# Design review: a minibinder against a UspA domain-containing protein

Target, a UspA domain-containing protein from Eubacteriales: MNNIQNILVCVTQQKTCERLIKKGAELKRNNEKSELYVIHVAKEGDNFLNNPFQDDALEYLFDISKEYGASMIVLRSNLIAKTIAEFARTNNVSDIVLGSSPSDYRNNSIIIELKSLLPAIQFHIVNGE

Starting binder, 86 residues: GITTLEEAKEELAKLGVTIFLSDGPFPYLDAPFKNATKEGFRIWLEVDSRYINFLEEKKKEGIDEISEEEAEKEVAKIVSEVLKER

Predicted structure:
Amino acid sequence: MNNIQNILVCVTQQKTCERLIKKGAELKRNNEKSELYVIHVAKEGDNFLNNPFQDDALEYLFDISKEYGASMIVLRSNLIAKTIAEFARTNNVSDIVLGSSPSDYRNNSIIIELKSLLPAIQFHIVNGE
Amino acid sequence: GITTLEEAKEELAKLGVTIFLSDGPFPYLDAPFKNATKEGFRIWLEVDSRYINFLEEKKKEGIDEISEEEAEKEVAKIVSEVLKER
Repeated sequence: MNNIQNILVCVTQQKTCERLIKKGAELKRNNEKSELYVIHVAKEGDNFLNNPFQDDALEYLFDISKEYGASMIVLRSNLIAKTIAEFARTNNVSDIVLGSSPSDYRNNSIIIELKSLLPAIQFHIVNGE
Repeated sequence: GITTLEEAKEELAKLGVTIFLSDGPFPYLDAPFKNATKEGFRIWLEVDSRYINFLEEKKKEGIDEISEEEAEKEVAKIVSEVLKER
């Protein structure tokens, strides 16, 4: 247990990831000695190299995460919210950044479940319009 | 060469890539990329792709789980192969 409060950026759509990561970096500047994490939870069985769009999107996420000094984490699970919640609990996360848009209703249901699983976490929802 | 997961981890760590096997009947490669080079990230993509193919072949054979020891051995083999090809 340390005094450091860490920030977790959850990326489900790579096209919006820079806006989310930038918000996470802004929060980190407000919290000295915070770690910035960028997490992507892929479906079980996905093979990134079998889909060139996924390959390019994941490499873009890597580049942006590196630019902002974030630790990028790639996990596989079909239980996305539970996996994110476990990561947040074990890594002293105090703040979670997620995107919200009408066209990404899977992500919106993840937000609802995460708030239930992590009632003490401060959520920062970035609207993608 | 590389015959154990720990040896594979040591080699990938030189590229800033840390790997872990997840829990469960089919352990997946999890990777934090804190200080990874772009080369390290691309090596991980290739290793991960081959390992996913191994897991999917096991599922097609009707296998319900693989042991941690079998997963570790396969990952070490794949890492060794990928690094030799480069």

The site centres on the target strand running from Ser71 to Ser77. The binder's second strand pairs with it through backbone hydrogen bonds, binder Ala31 to target Val74 and binder Phe33 to target Met72. Alongside, the binder's second helix covers target Leu58, Glu59 and Phe62, also helical, and reaches the target loop bearing Asn47 and Phe48.

Every structure and change in binding described here is computed, not measured. Each mutant is made from, and compared with, the working design, meaning the best binder up to that point.

## p.Ser22Asn

The first edit places asparagine at binder Ser22, a loop residue with no stable target contact. The predicted outcome for binding is an improvement. Asn22 hydrogen bonds to the backbone of target Arg76, as binder Asp30 now does too. The longer amide probably spans a gap that serine cannot. This mutant becomes the working design.

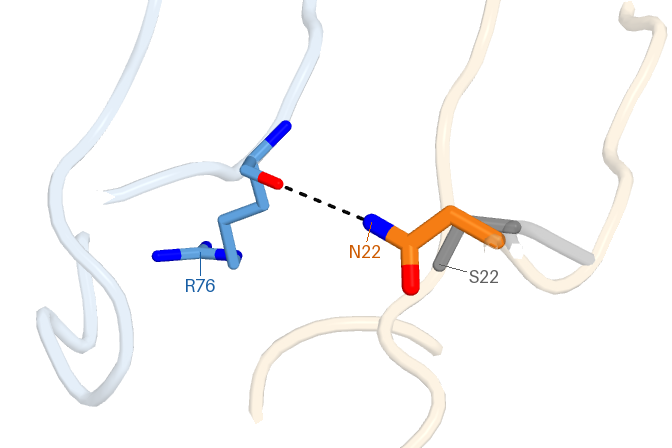
The p.Ser22Asn edit, with the old side chain in gray, the new one in orange and target Arg76 in blue. Dashes in these pictures mark polar contacts in a single prediction; some don't hold up in repeat predictions, and the text doesn't count them.

## p.Tyr28His/p.Lys38Arg

Binder loop residue Tyr28 lies against target Glu44 and Arg76. Binder Lys38, in the second helix, rests on target Glu59 and Phe62 and forms salt bridges with Glu59 and Asp63. The pair of edits appears inconsequential for predicted binding. His28 keeps the tyrosine's contacts, Arg38 keeps the salt bridges but not the packing, and binder Arg42 gains a bridge to target Asp55. Preserving a ring and a positive charge may explain the tolerance. Neither edit is kept.

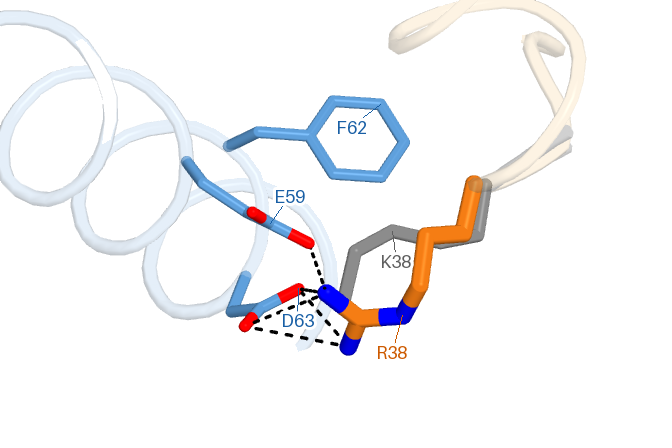
The p.Lys38Arg edit beside target Glu59, Phe62 and Asp63.

## p.Glu46Arg

Binder Glu46, in the second helix, only grazes target Leu49. With its charge reversed, modelled recognition of the target is poorer. Arg46 finds no lasting partner, binder Trp44 and Leu45 come away from target Phe48, and binder Ser49 loses its backbone hydrogen bond to target Asn47. The effect seems indirect, perhaps a shift in how the helix meets the target loop. Glu46 stays.

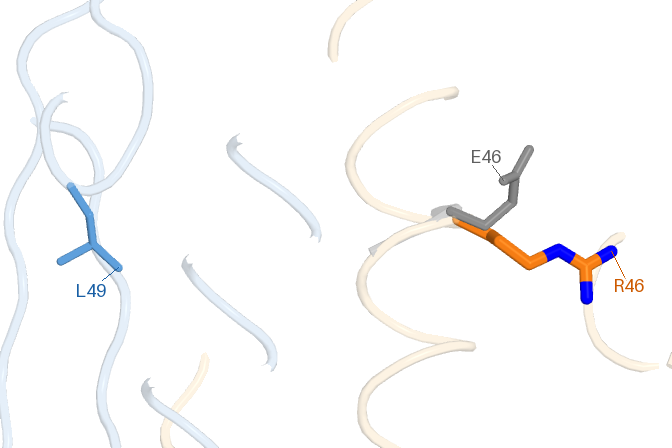
The p.Glu46Arg edit near target Leu49.

## p.Asp30Ser/p.Ser49Ala

Binder strand residue Asp30 sits against target Leu75 and hydrogen bonds to the target's Arg76 backbone. Binder Ser49, in the second helix, bonds to target Asn47 and contacts target Leu49. Together the edits are expected to weaken binding. Both smaller residues retain their packing, but each gives up a side-chain hydrogen bond. Either loss could be responsible, and both edits are dropped.

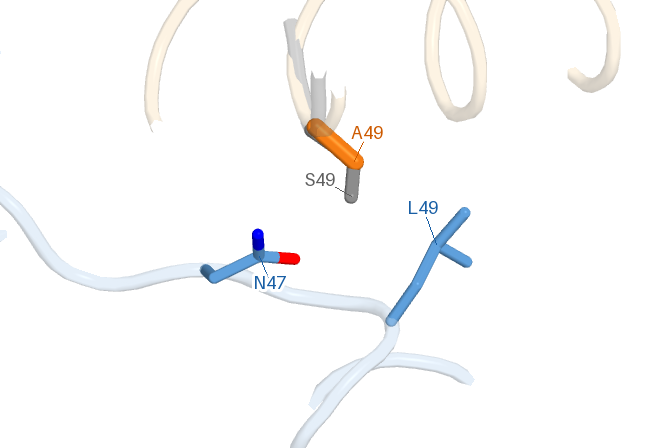
The p.Ser49Ala edit with target Asn47 and Leu49.

## p.Phe33Val

Besides pairing its backbone with the target strand, binder Phe33 lays its ring across target Met72 and Val74. Bearing valine here, the binder is predicted to bind less strongly. Val33 preserves the backbone bond and touches target Met72 and Phe62, but not Val74. It is probably too short to cover this hydrophobic patch, so Phe33 remains.

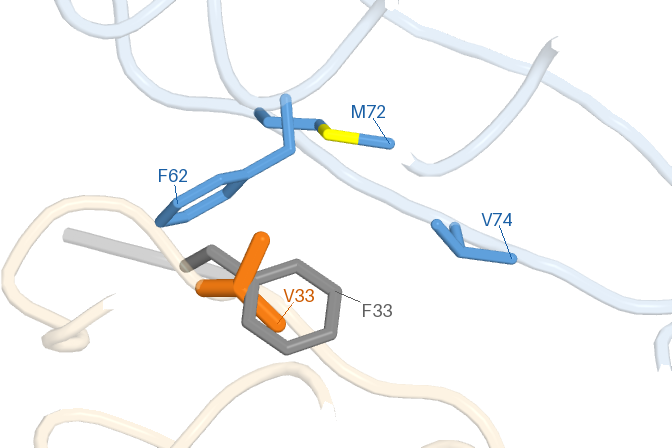
The p.Phe33Val edit among target Phe62, Met72 and Val74.

## p.Asp30Asn/p.Glu68Arg

Binder Asp30 contacts target Leu75 and the Arg76 backbone, while binder Glu68, in the third helix, has no consistent target partner. Think of these edits as a predicted upgrade to binding.

Asn30 keeps both contacts, and Arg68 makes none. Binder Phe20 now meets target Leu75, binder Leu45 moves from target Phe48 to Asp55 and Leu58, and binder Ser49 loses its bonds to target Asn47. A neutral amide, able to donate and accept hydrogen bonds, may suit the strand edge better than a carboxylate, though the two edits' effects cannot be separated. Both enter the working design.

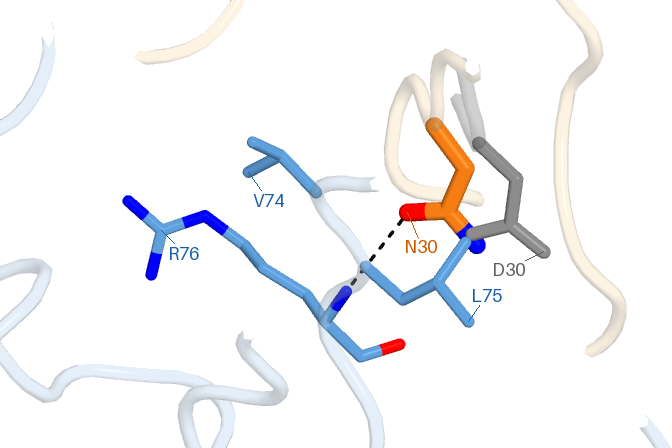
The p.Asp30Asn edit along target Val74, Leu75 and Arg76.

## p.Phe41Trp

Tryptophan replaces binder Phe41, which projects from the second helix among target Leu58, Glu59, Phe62 and Met72. The computed outcome for binding is a steep decline. Trp41 holds the three helical contacts but misses target Met72, and binder Leu45 leaves target Leu58. The larger ring likely fits poorly between the target's helix and strand. Phe41 is retained.

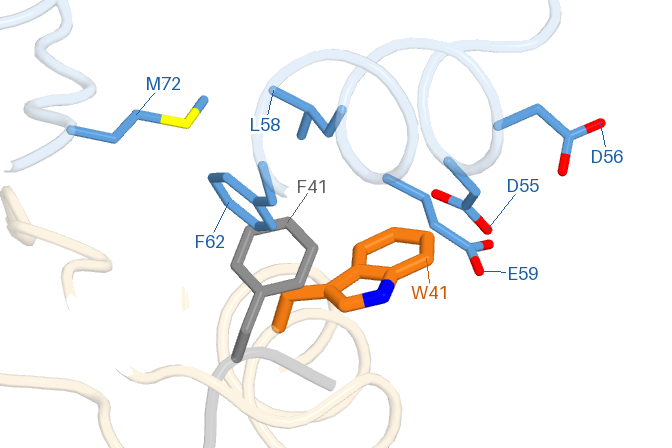
The p.Phe41Trp edit with target residues including Leu58, Glu59, Phe62 and Met72.

## p.Ile52Ala

In the working design, binder Ile52 of the second helix just brushes target Arg76. Trimming it to alanine appears detrimental to predicted binding. Ala52 lightly touches target Asp46 and Arg76. Binder Leu45 trades target Asp55 and Leu58 for Phe48 and Leu49, and binder Phe20 loses target Leu75. This suggests that isoleucine's bulk helps position the helix, and it stays.

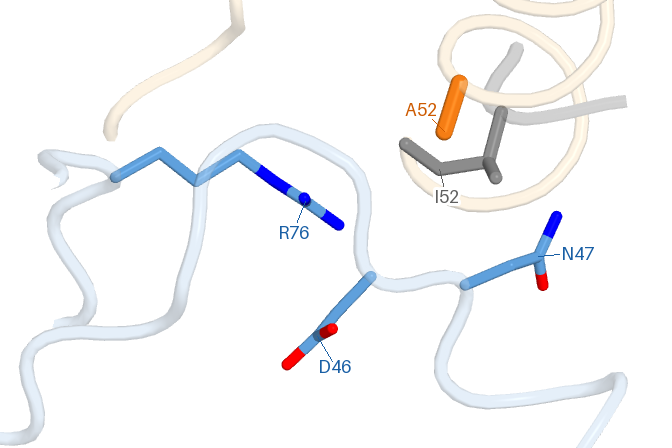
The p.Ile52Ala edit near target Asp46, Asn47 and Arg76.

## p.Tyr28Trp/p.Trp44Leu

Binder Tyr28 leans on target Glu44 and Arg76, and binder Trp44, in the second helix, covers target Phe48 and Val74. In this double mutant, predicted recognition is much poorer. Trp28 keeps its contacts and adds a hydrogen bond to target Glu44, but Leu44 has no stable hold on the target. Binder Asn22 also loses target Arg76, and binder Phe33 loses target Val74. Reduced hydrophobic coverage is a plausible cause, although neither edit can be blamed alone. Both are set aside.

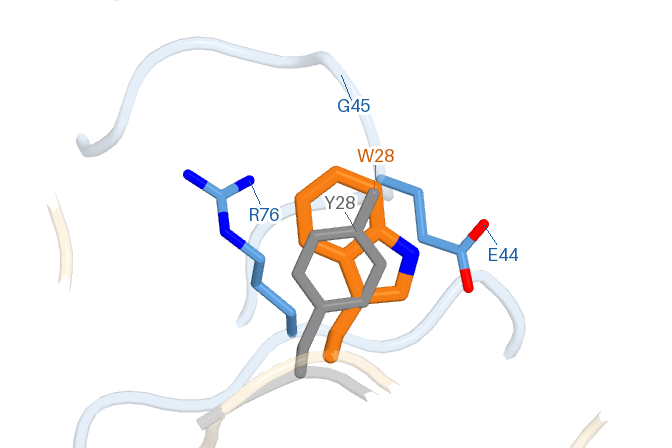
The p.Tyr28Trp edit beside target Glu44, Gly45 and Arg76.

## p.Ile52Asn

Binder Ile52, with its glancing contact to target Arg76, becomes a polar residue of similar size. The edit is expected to weaken binding sharply. Asn52 makes no persistent target contact, a change too small to explain the result. Hydrophobic character here may support the binder's own packing. The working design is unchanged.

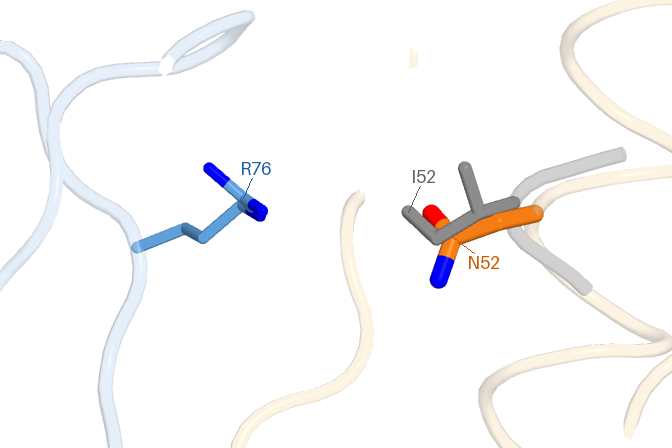
The p.Ile52Asn edit with target Arg76.

## p.Ile52Lys

The same binder isoleucine, at the fringe of target Arg76, now gives way to lysine. Bearing this edit, the binder is modelled to bind far less strongly. Lys52 puts a positive charge close to that arginine, and binder Asn22 loses its bond to the arginine's backbone. Repulsion probably adds to the cost of removing isoleucine, since uncharged replacements also suffer. Ile52 is kept.

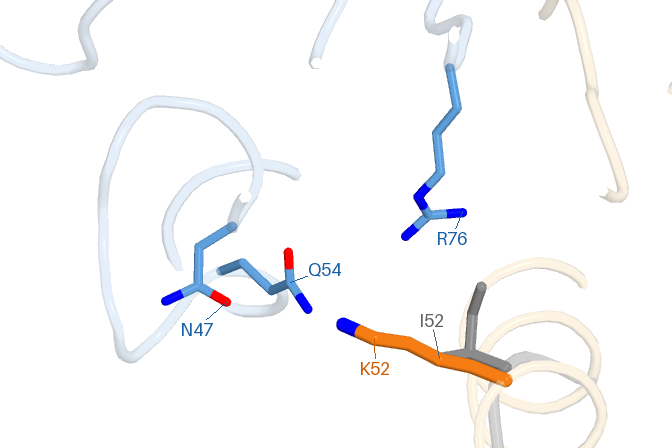
The p.Ile52Lys edit near target Asn47, Gln54 and Arg76.

## p.Phe33Leu

Leucine takes the place of binder Phe33, whose ring spans target Met72 and Val74. Think of this as a downgrade to computed binding. Leu33 keeps its backbone bond and packing with target Met72 but, like valine, misses Val74. New contacts from binder Asn22 to target Glu44 and binder Lys34 to target Ser71 do not compensate. The ring seems to fit better than either aliphatic side chain, and it remains.

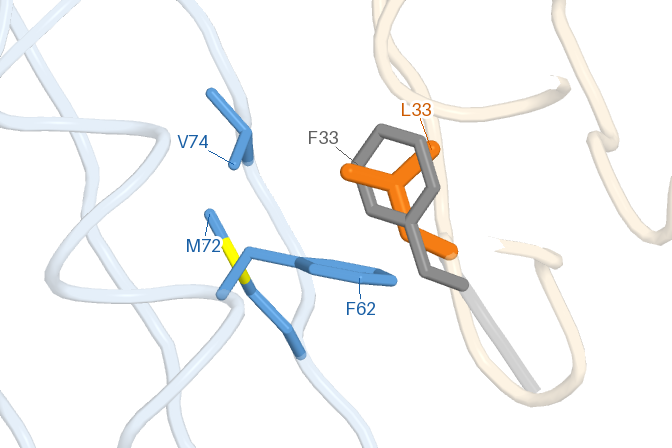
The p.Phe33Leu edit among target Phe62, Met72 and Val74.

## p.Asn22His

Histidine replaces binder Asn22, the loop residue bonded to the backbone of target Arg76. The predicted outcome for binding is a large decline. His22 has no dependable target contact. Although histidine can form hydrogen bonds, its bulkier ring presumably cannot reproduce the amide's geometry. Asn22 stays.

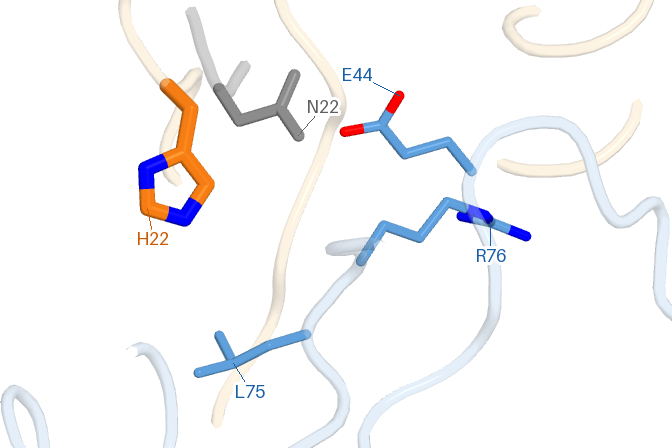
The p.Asn22His edit with target Glu44, Leu75 and Arg76.

## p.Asn30Ser

Binder Asn30 rests against target Leu75 and bonds to the target's Arg76 backbone. Shortening it to serine appears highly detrimental to modelled binding. Ser30 keeps the packing and loses the hydrogen bond, probably for lack of reach. With no accompanying edit, this mutant points to the value of that bond. Asn30 is retained.

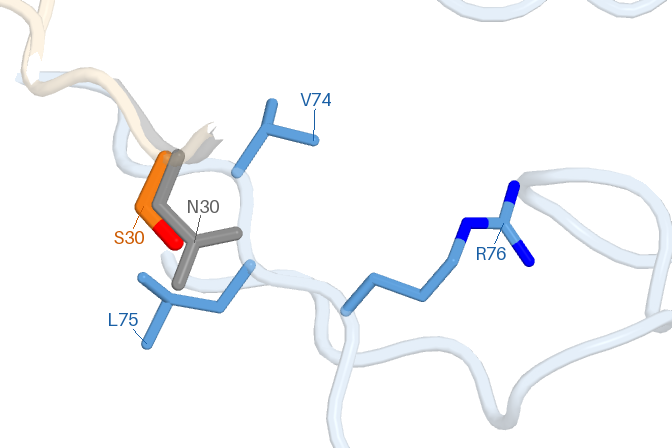
The p.Asn30Ser edit along target Val74, Leu75 and Arg76.

## p.Tyr28Asn

Binder Tyr28 presents an aromatic ring to target Glu44 and Arg76. In the asparagine mutant, predicted recognition is poorer. Asn28 still touches both and even adds a hydrogen bond to target Glu44, so the contacts alone do not explain the drop. A broad ring may cover these long side chains better. The edit is dropped.

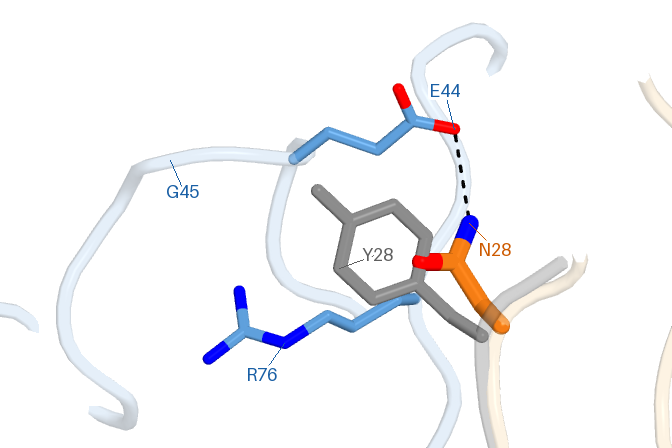
The p.Tyr28Asn edit beside target Glu44, Gly45 and Arg76.

## p.Asn30Gln

This edit lengthens binder Asn30, the partner of target Leu75 and Arg76, by one methylene. It is expected to weaken binding. Gln30 maintains both the packing and the hydrogen bond, but binder Phe20 parts from target Leu75. The longer, more flexible side chain may disturb nearby packing. The working design keeps asparagine.

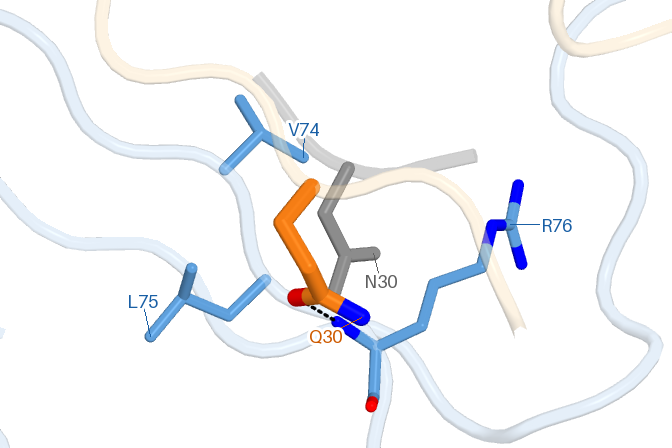
The p.Asn30Gln edit along target Val74, Leu75 and Arg76.

## p.Phe33Trp/p.Lys38Glu

Binder Phe33 covers target Met72 and Val74, while binder Lys38 pairs with acidic target Glu59 and Asp63. Bearing both edits, the binder is predicted to bind far less strongly.

Trp33 still touches target Met72, but the strand-pairing hydrogen bonds at binder positions 31 and 33 disappear. Glu38 exchanges both salt bridges for one to target Lys66. An oversized ring may pry the strands apart, and the target's acids may repel glutamate; the share of each is unknown. Neither edit is adopted.

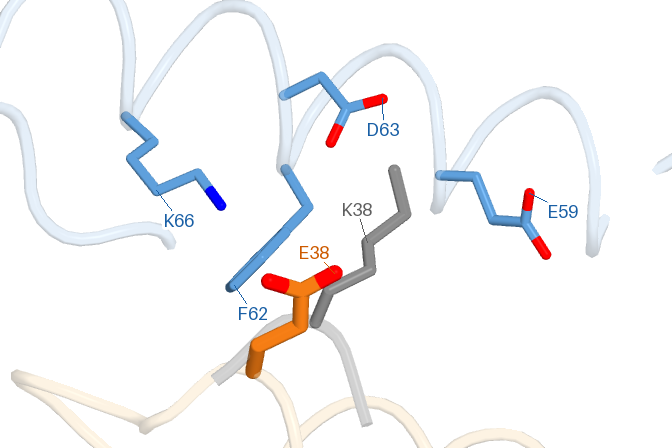
The p.Lys38Glu edit with target Glu59, Phe62, Asp63 and Lys66.

## p.Pro32Ile

Binder Pro32 lies between the two strand-pairing residues and only skims target Met72 and Ile73. Think of isoleucine here as a major upgrade to predicted binding. Ile32 settles against target Ile73, and binder Asn22 adds a hydrogen bond to target Glu44, though binder Leu45 loses target Leu58. Beta-branched residues suit strands much better than proline does, so the gain likely combines strand geometry with hydrophobic contact. This mutant becomes the working design.

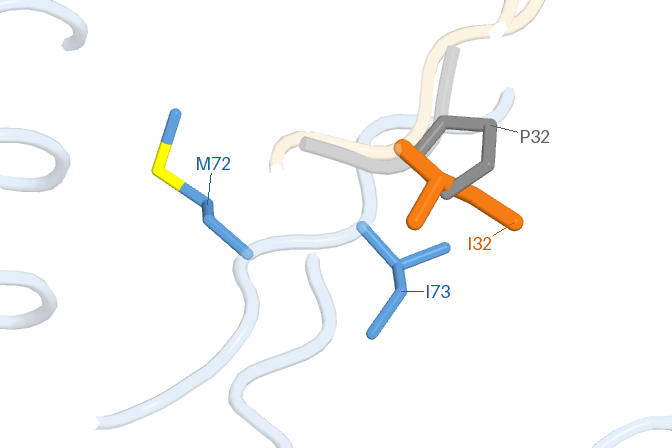
The p.Pro32Ile edit beside target Met72 and Ile73.

## p.Trp44Tyr

Tyrosine replaces binder Trp44, which now contacts target Phe48, Leu58 and Val74. The computed outcome for binding is essentially no change. Tyr44 only grazes target Phe48 and Val74, and binder Phe41 loses target Met72. These thinner contacts do not account for the tolerance, though a smaller aromatic ring may suffice. Trp44 stays.

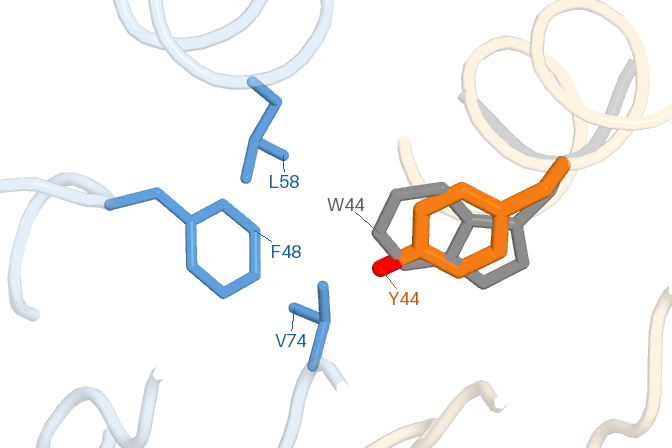
The p.Trp44Tyr edit among target Phe48, Leu58 and Val74.

## The resulting design

The best design overall carries p.Ser22Asn/p.Asp30Asn/p.Pro32Ile/p.Glu68Arg. Its predicted binding is far better than the starting binder's, and its interface is modelled with confidence.

Final binder: GITTLEEAKEELAKLGVTIFLNDGPFPYLNAIFKNATKEGFRIWLEVDSRYINFLEEKKKEGIDEISREEAEKEVAKIVSEVLKER

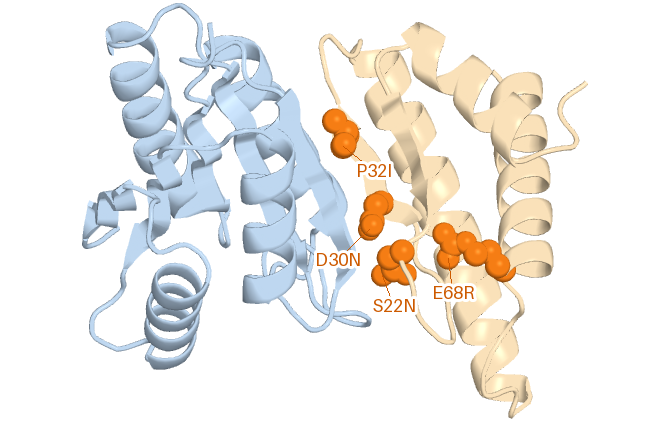
The final complex, with the target in pale blue, the binder in pale orange and side chains that differ from the start as orange spheres.

## What this target wants from a binder

The predictions favor a binder strand paired with target Met72 and Val74, carrying isoleucine at binder position 32 against target Ile73. They favor asparagine at binder positions 22 and 30, both bonded to the backbone of target Arg76. Binder Arg68 arrives together with Asn30 and has no demonstrated value of its own.

On the hydrophobic patch around target Phe62 and Met72, phenylalanine is preferred at binder positions 33 and 41. Rings also suit binder position 28, where histidine is tolerated in a double mutant, and position 44, where tryptophan and tyrosine fare alike. Positive residues at binder positions 38 and 42 complement the target's acidic helix, and binder Ile52 matters despite its minimal contact.

Within the binder, the predictions argue against proline at 32, serine or histidine at 22, serine or glutamine at 30, asparagine at 28, valine or leucine at 33, tryptophan at 41, arginine at 46, and small, polar or positive replacements at 52. Trp28 with Leu44, and Trp33 with Glu38, are strongly disfavored as pairs.